User: A phenylalanine on one helix of the phage ESE017 coat protein sits among several side chains of a 65-residue minibinder. How do swaps in the binder affect this site?
Target: MAIANSSIAIDSTASVTGGTARTVKELVRNNSELNAYIDEGLSFQARKEVAFSVKVPKVSVSAPGGFTQARSTVILKSPKTLANGNRTVNTVSIQLSVDPETTAAEVTTMLNAAAQLLFDSDYSDFWKAQALA
Starting binder: DDDDGAAGSSADELYRMTLMFFLSYRVRQAKEQGTAEQTREYVLSKMEEENKPMFLAMFDEIINQ

Predicted complex (target, then binder):
Amino acid sequence: MAIANSSIAIDSTASVTGGTARTVKELVRNNSELNAYIDEGLSFQARKEVAFSVKVPKVSVSAPGGFTQARSTVILKSPKTLANGNRTVNTVSIQLSVDPETTAAEVTTMLNAAAQLLFDSDYSDFWKAQALA
Amino acid sequence: DDDDGAAGSSADELYRMTLMFFLSYRVRQAKEQGTAEQTREYVLSKMEEENKPMFLAMFDEIINQ
């Protein structure tokens, strides 16, 4: 299992890892879910949390190929305290759902396209200002 | 540097974490396929200036592994 004690970069400053490497610490897991937090020494109310979940294909008469999709989901949650003292949570949700017949090359193509939706300045207004133009 | 209450900083940080997650995957795939330099040039041609130093640092680290 590579998720527990893995490392993810935190902070906005440019660096080799995009910030300070922080350990992903497991909180709880079962066969299909792993909930973790990013170890920055923050309180429970302030720490970022990462939830991983998977769904293996199952036989399904309604599915086009006879099996439900394979699914991988990761949710990143970052608490934020507002100017009025109230708290909210900023969230990024990433989900990959593919038919069991999908090849590794096809998954790579999809993930490369997803990366471009993030790094390409054509989508900056979408991410920063919620603008479709 | 971390501020658990800073407005806008938390959302920008999540954006950068997500960017790095996906972009490192693309660079590793390009290295494995022998297309790393083409990928580097393409990404730089599309990327905002503020993100380029972070990308280049990550690119160099991955390529030199």
């Amino acid at each position: 299992m590579a998720i527990a004690n893995s490392s993810i970069a935190i902070d906005s400053t440019a660096s080799v890892t995009g910030g300070t490497a922080r350990t992903v610490k497991e909180l709880v897991r079962n066969n299909s879910e792993l909930n973790a937090y990013i170890d920055e020494g923050l309180s429970f109310q302030a720490r970022k949390e990462v939830a991983f979940s998977v769904k293996v294909p199952k036989v399904s008469v309604s599915a086009p190929g006879g099996f439900t999709q394979a699914r991988s989901t990761v949710i990143l949650k970052s608490p934020k305290t507002l100017a009025n003292g109230n708290r909210t949570v900023n969230t990024v949700s990433i989900q990959l759902s593919v038919d069991p017949e999908t090849t590794a090359a096809e998954v790579t193509t999809m993930l490369n396209a997803a990366a471009q939706l993030l790094f390409d300045s054509d989508y900056s207004d979408f991410w920063k200002a919620q603008a479709l133009a | 540097d971390d501020d658990d209450g800073a407005a806008g900083s938390s959302a920008d940080e999540l954006y950068r974490m997500t960017l790095m997650f996906f972009l490192s995957y693309r660079v590793r795939q390009a290295k494995e396929q022998g297309t790393a330099e083409q990928t580097r040039e393409y990404v730089l041609s599309k990327m905002e200036e503020e993100n380029k130093p972070m990308f280049l640092a990550m690119f160099d680290e991955i390529i030199n592994q």

Expert: Every structure and binding effect here is computed, not measured. The binder's first helix lies across the target's strands and the helix bearing that phenylalanine, F119. Each step starts from the best design so far.

User: Would A11Y+R16Q+K46Y make a stronger or a weaker candidate?

Expert: Far weaker, the prediction says, with no reliable pose. The binder's A11 and R16 only graze the target, while K46 rests on target F119 and D120 and hydrogen-bonds through its backbone to S121. No swap can be blamed individually.

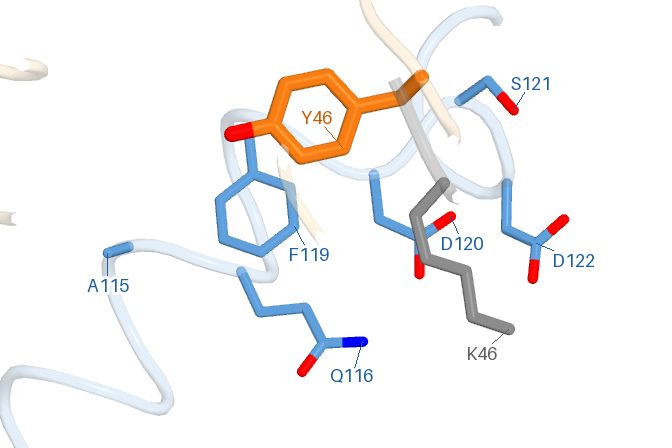
K46Y overlaid on the earlier pose near target F119, D120 and S121, with the old side chain gray, the new orange and the target blue. Here and below, any dashes link polar atoms that lie close in one sampled model; the text follows the consensus of the predictions, so the two can differ.

User: Any binding penalty from Y15N+M20I+R26L?

Expert: Yes, a predicted penalty, and the pose is uncertain. Binder Y15 lies against target L118 and W127, R26 against N112, A115 and F119, and each hydrogen-bonds to the target's backbone. Shorter replacements may not reach as far. Binder M20 has no steady partner at this stage.

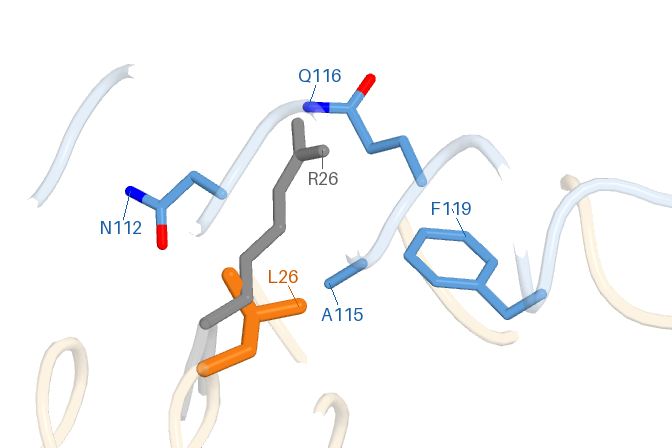
R26L beside target N112, A115 and F119.

User: How does L23Y+R26K+Y42F alter recognition?

Expert: Predicted recognition worsens sharply, leaving no dependable placement. All three original residues touch target F119. Phenylalanine also lacks the hydroxyl that presumably lets binder Y42 bond to target Q116, though that loss is not isolated.

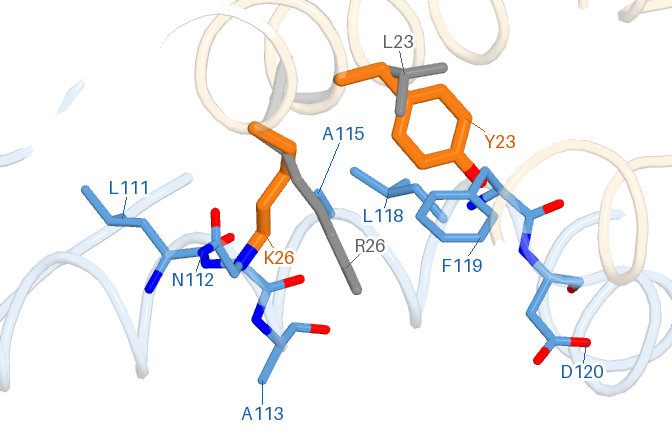
R26K and L23Y overlaid on the earlier pose near target N112, A115 and F119.

User: Is F22W a stronger or a weaker candidate?

Expert: Much weaker in the model, which cannot place it with confidence. Binder F22 nestles among target I94, A114, A115 and L118, where strand meets helix. That nonpolar hollow probably has no room for tryptophan's larger ring system.

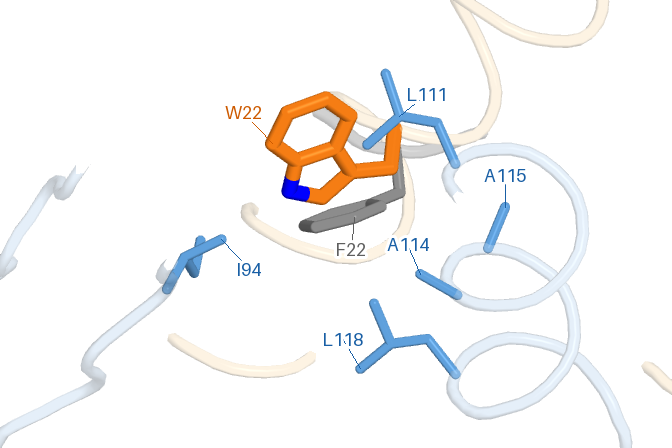
F22W overlaid on the earlier pose among target I94, A114, A115 and L118.

User: Does R26Y carry a penalty?

Expert: None; it's a predicted bonus, and this becomes the best design so far. Tyrosine gives up arginine's hydrogen bond to the backbone of target N112, but still touches N112, A115 and F119 and adds Q116. A flat ring may cover this uncharged helix face better than a flexible, charged chain. Binder E13 also loses a like-charge encounter with target D11.

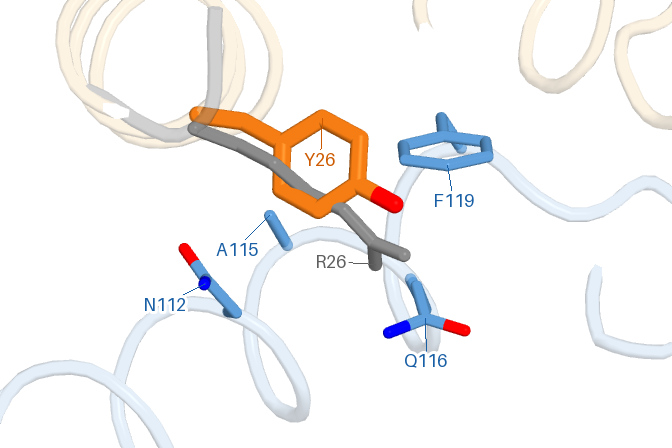
R26Y against target N112, A115, Q116 and F119.

User: What does L19F do to recognition?

Expert: It worsens greatly in the prediction, and no trustworthy pose emerges. Binder L19 fits against target L118 and F119. Phenylalanine is just as nonpolar, so shape is the likelier problem.

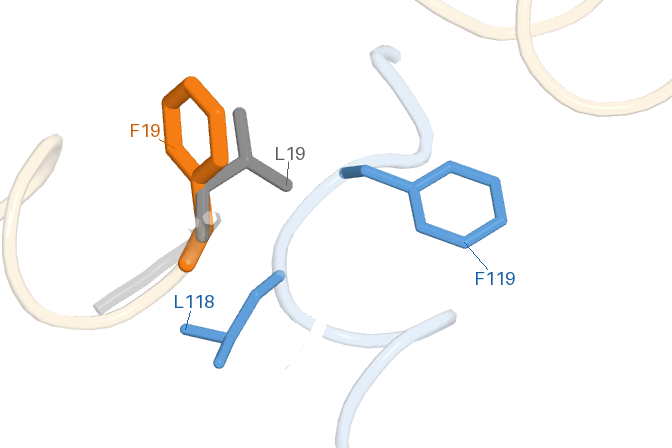
L19F beside target L118 and F119.

User: Stronger or weaker with Y15L?

Expert: Weaker, by the prediction. Leucine touches target W127 and K128, but loses tyrosine's packing with L118 and the hydrogen bond to its backbone. Binder M17 picks up target I38, apparently too little to replace a hydroxyl-tipped ring.

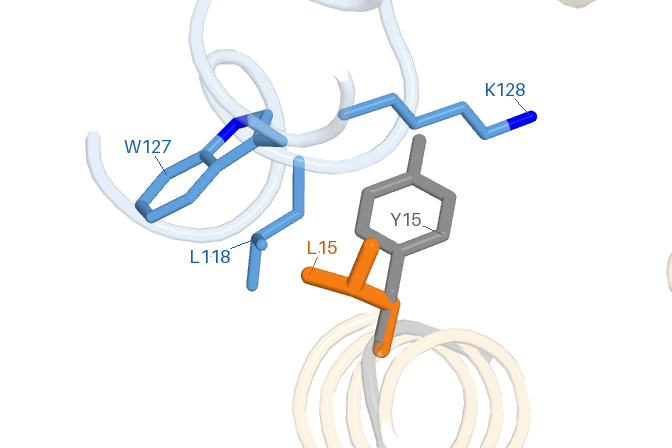
Y15L near target L118, W127 and K128.

User: Is there a cost to L19Y?

Expert: Yes, a computed cost, though milder than with phenylalanine. Tyrosine keeps target L118 and F119. Binder M47 loses F119, while Y15 gains target K128 and K46 forms a salt bridge with D120. Both rings seem to fit less well than leucine; the contacts don't explain why tyrosine suffers less.

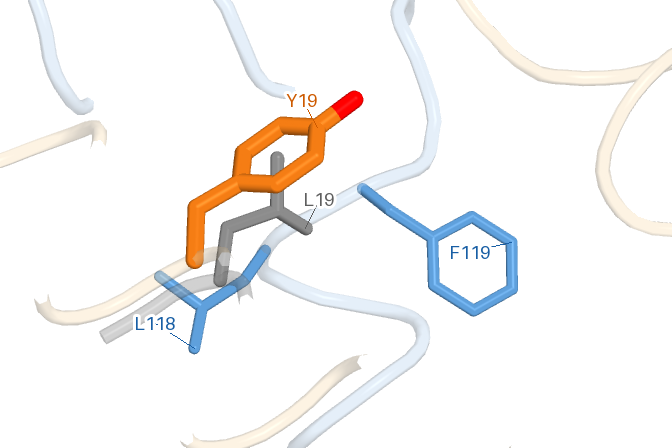
L19Y against target L118 and F119.

User: How does L19R+K46E+E50Y affect recognition?

Expert: It is predicted to deteriorate badly, with no settled pose. The binder now brings a charge to nonpolar target L118 and F119, puts an acid beside acidic D120, and gives up E50's salt bridge to K128. Any of these could contribute.

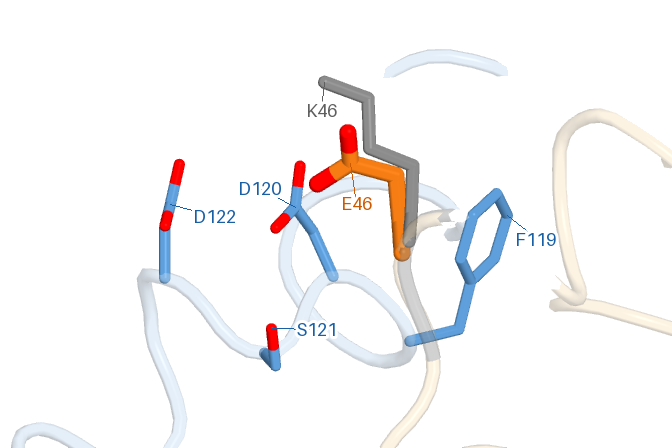
K46E overlaid on the earlier pose near target F119, D120 and S121.

User: Would S10P+A11F+V43I be stronger or weaker?

Expert: Far weaker, the model suggests, and its placement is unresolved. Binder S10 hydrogen-bonds to target S78 and N90, which proline's side chain cannot do. The other swaps add bulk near target N90 and F119, so the cause stays open.

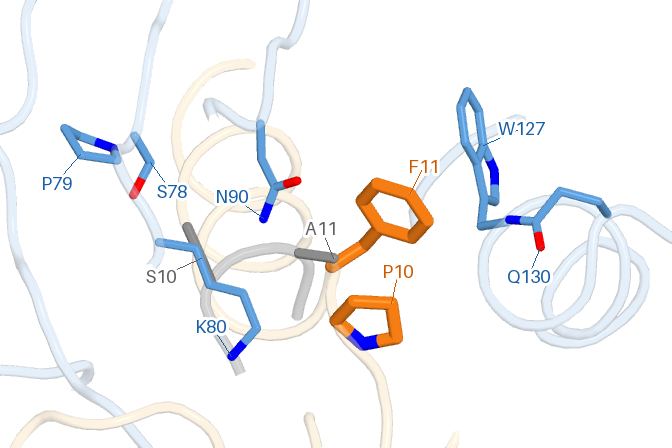
S10P and A11F overlaid on the earlier pose near target S78, K80 and N90.

User: Any penalty from D3W+F21A+M58L?

Expert: None; the predicted bonus is large, and this is now the best design so far, with R26Y retained. None of these positions steadily touches the target, before or after. Binder M20 gains target A9, but that hardly explains the result. The binder's own packing may change, and no single swap can take the credit.

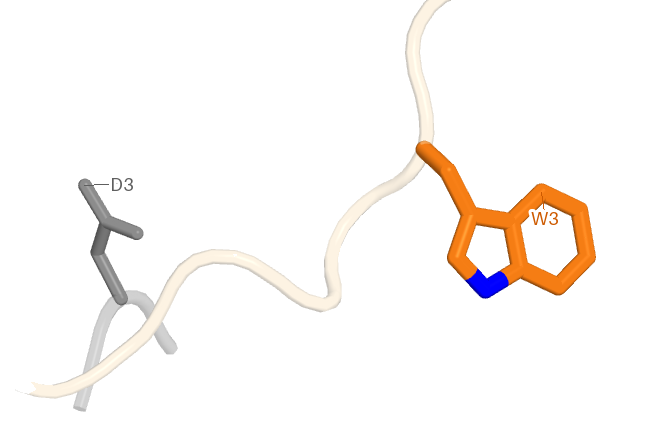
D3W with the old binder overlaid on the new pose, and no target residue near enough to draw.

User: What happens to recognition with E13F+Y15R+M17L?

Expert: The model has it worsening steeply, without a credible pose. Binder E13 sits near acidic target E40 but forms a salt bridge with K48, which phenylalanine cannot keep. Binder M17's flexible reach across target I8, I10, K48 and L76 is shortened, and Y15's ring goes too. Their effects cannot be separated.

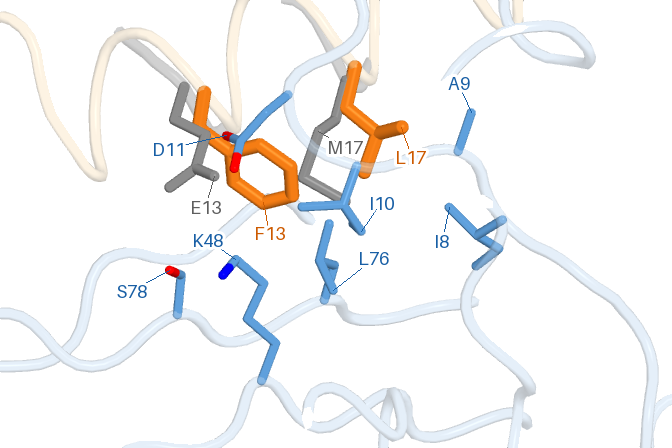
M17L and E13F near target I8, I10, K48 and L76.

User: Does L14W make a stronger or a weaker candidate?

Expert: A much weaker one, as predicted. Binder L14 sits on the target's strands against L76, S78, N90, T91 and V92, while tryptophan keeps only V92. Binder Y15 also stops packing against target L118, despite a new K46 salt bridge to D120. The bulky ring probably disturbs how the helix sits.

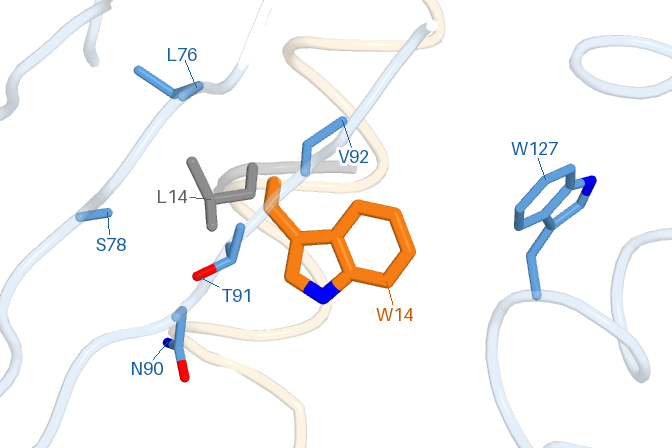
L14W near target L76, S78, N90, T91 and V92.

User: Does Y25F+V43E+E50D come at a price?

Expert: A heavy predicted price, with no convincing pose. Binder Y25 loses the hydroxyl that presumably bonds to target T108, position 43 brings a charge to target F119, and a shorter acid at 50 may struggle to reach K128. Each is a possible cause.

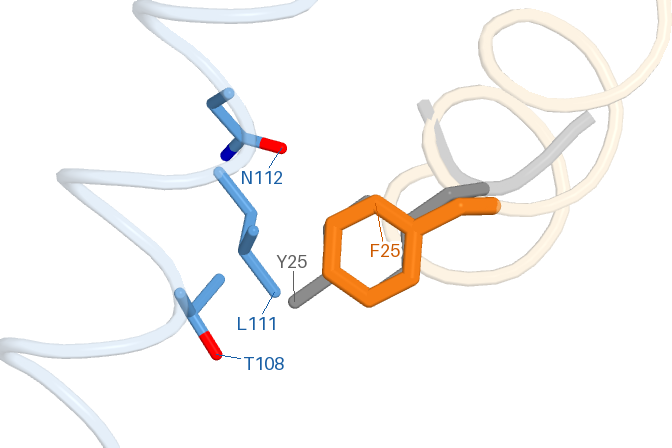
Y25F overlaid on the earlier pose near target T108, L111 and N112.

User: How does Y26F+Y42W+E48Q change recognition?

Expert: Computed recognition falls markedly. Binder F26 loses target Q116, and W42 still touches Q116 and F119 but without the hydrogen bond. Binder Q48 keeps target S121 and S124, yet trades a salt bridge to K128 for a hydrogen bond. These polar interactions may matter collectively.

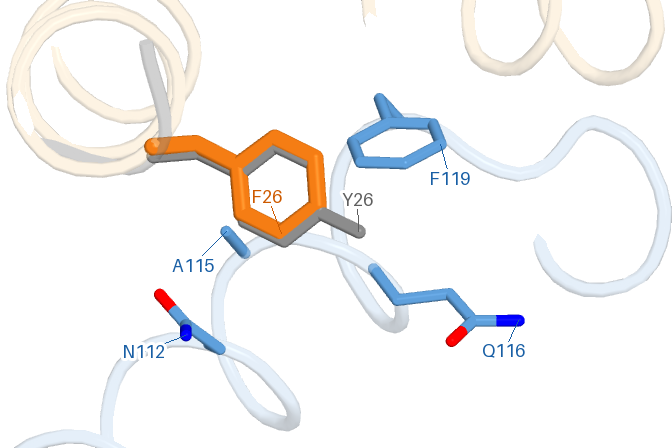
Y26F against target N112, A115, Q116 and F119.

User: Is V43G stronger or weaker?

Expert: Far weaker in the prediction, with no firm placement. Glycine removes the side chain resting on target F119 and could also loosen the binder's second helix.

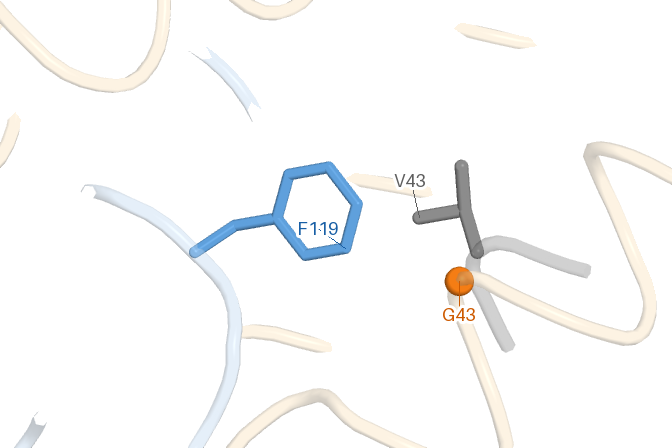
V43G beside target F119.

User: Any penalty from L23F?

Expert: Yes, a modelled penalty. The ring still touches target F119, but binder Y42 loses it, and binder M17 and M20 lose target I8 and A9. A new salt bridge from binder K46 to target D120 doesn't compensate. Extra bulk may displace the neighbours around F119.

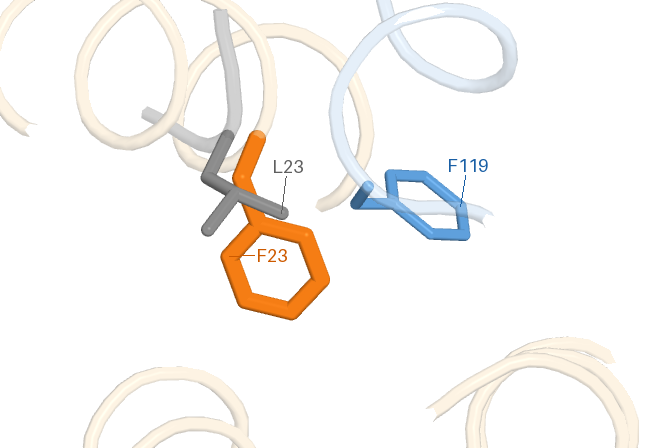
L23F against target F119.

User: How does A11G+Y25L+K46P alter recognition?

Expert: It is expected to worsen severely, and the pose is undetermined. Leucine cannot make binder Y25's hydrogen bond to target T108. Glycine and proline both tend to destabilise helices, and proline lands where the binder's backbone bonds to target S121. Their shares are unknown.

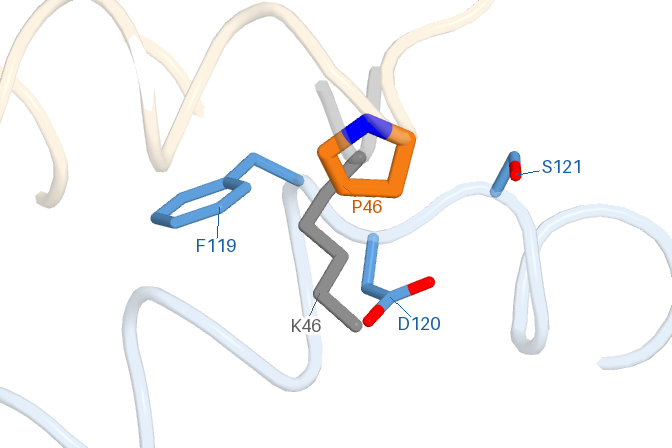
K46P overlaid on the earlier pose near target F119, D120 and S121.

User: Would L14F be a stronger or a weaker candidate?

Expert: Much weaker, according to the model. Phenylalanine keeps leucine's partners and adds target K48 and K77, and binder K46 gains a salt bridge to D120. However, binder E13 and M17 stop packing against target K48, and M20 loses A9. As with tryptophan, a larger residue seems to unsettle its neighbours, even when it touches more itself.

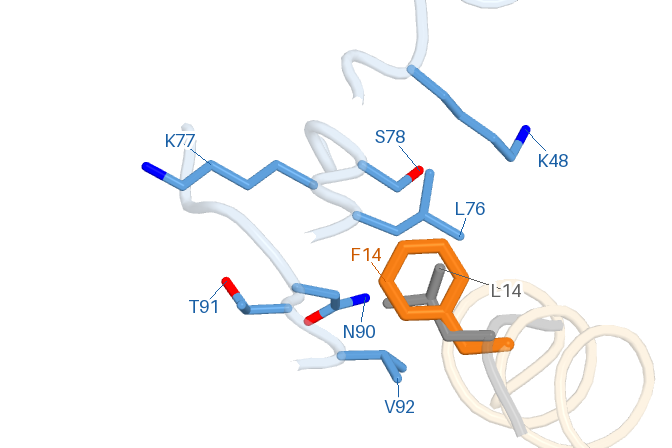
L14F among target K48, L76, K77, S78, N90 and V92.

User: Which design comes out best, and what does this target want?

Expert: The best carries D3W+F21A+R26Y+M58L. It has a confidently modelled interface and is predicted to be far better than the start.
Final binder: DDWDGAAGSSADELYRMTLMAFLSYYVRQAKEQGTAEQTREYVLSKMEEENKPMFLALFDEIINQ

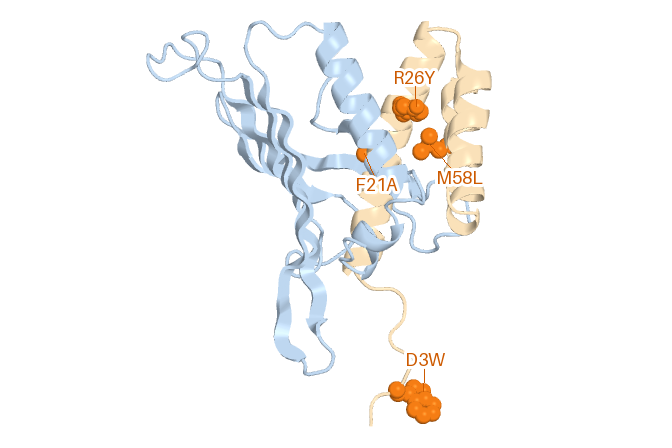
The whole final complex, target pale blue and binder pale orange, with the changed side chains as orange spheres.

The predictions favor a closely fitted nonpolar core: binder L14 on the target's strands, F22 between target I94 and the helix, and binder L19, L23 and V43 around target F119. They favor tyrosine over leucine at binder 15, where it bonds to the backbone of target L118, and over arginine at 26, along target N112 to F119.

Binder M17 on the strands, the hydrogen bonds of Y25, Y42 and K46, and the salt bridges of E13, E48 and E50 look worth keeping, though these were only changed in combination. Positions outside the interface can also matter, as the joint gain at 3, 21 and 58 suggests. The predictions disfavor aromatic rings at binder 14, 19 and 23, tryptophan at 22 and glycine at 43.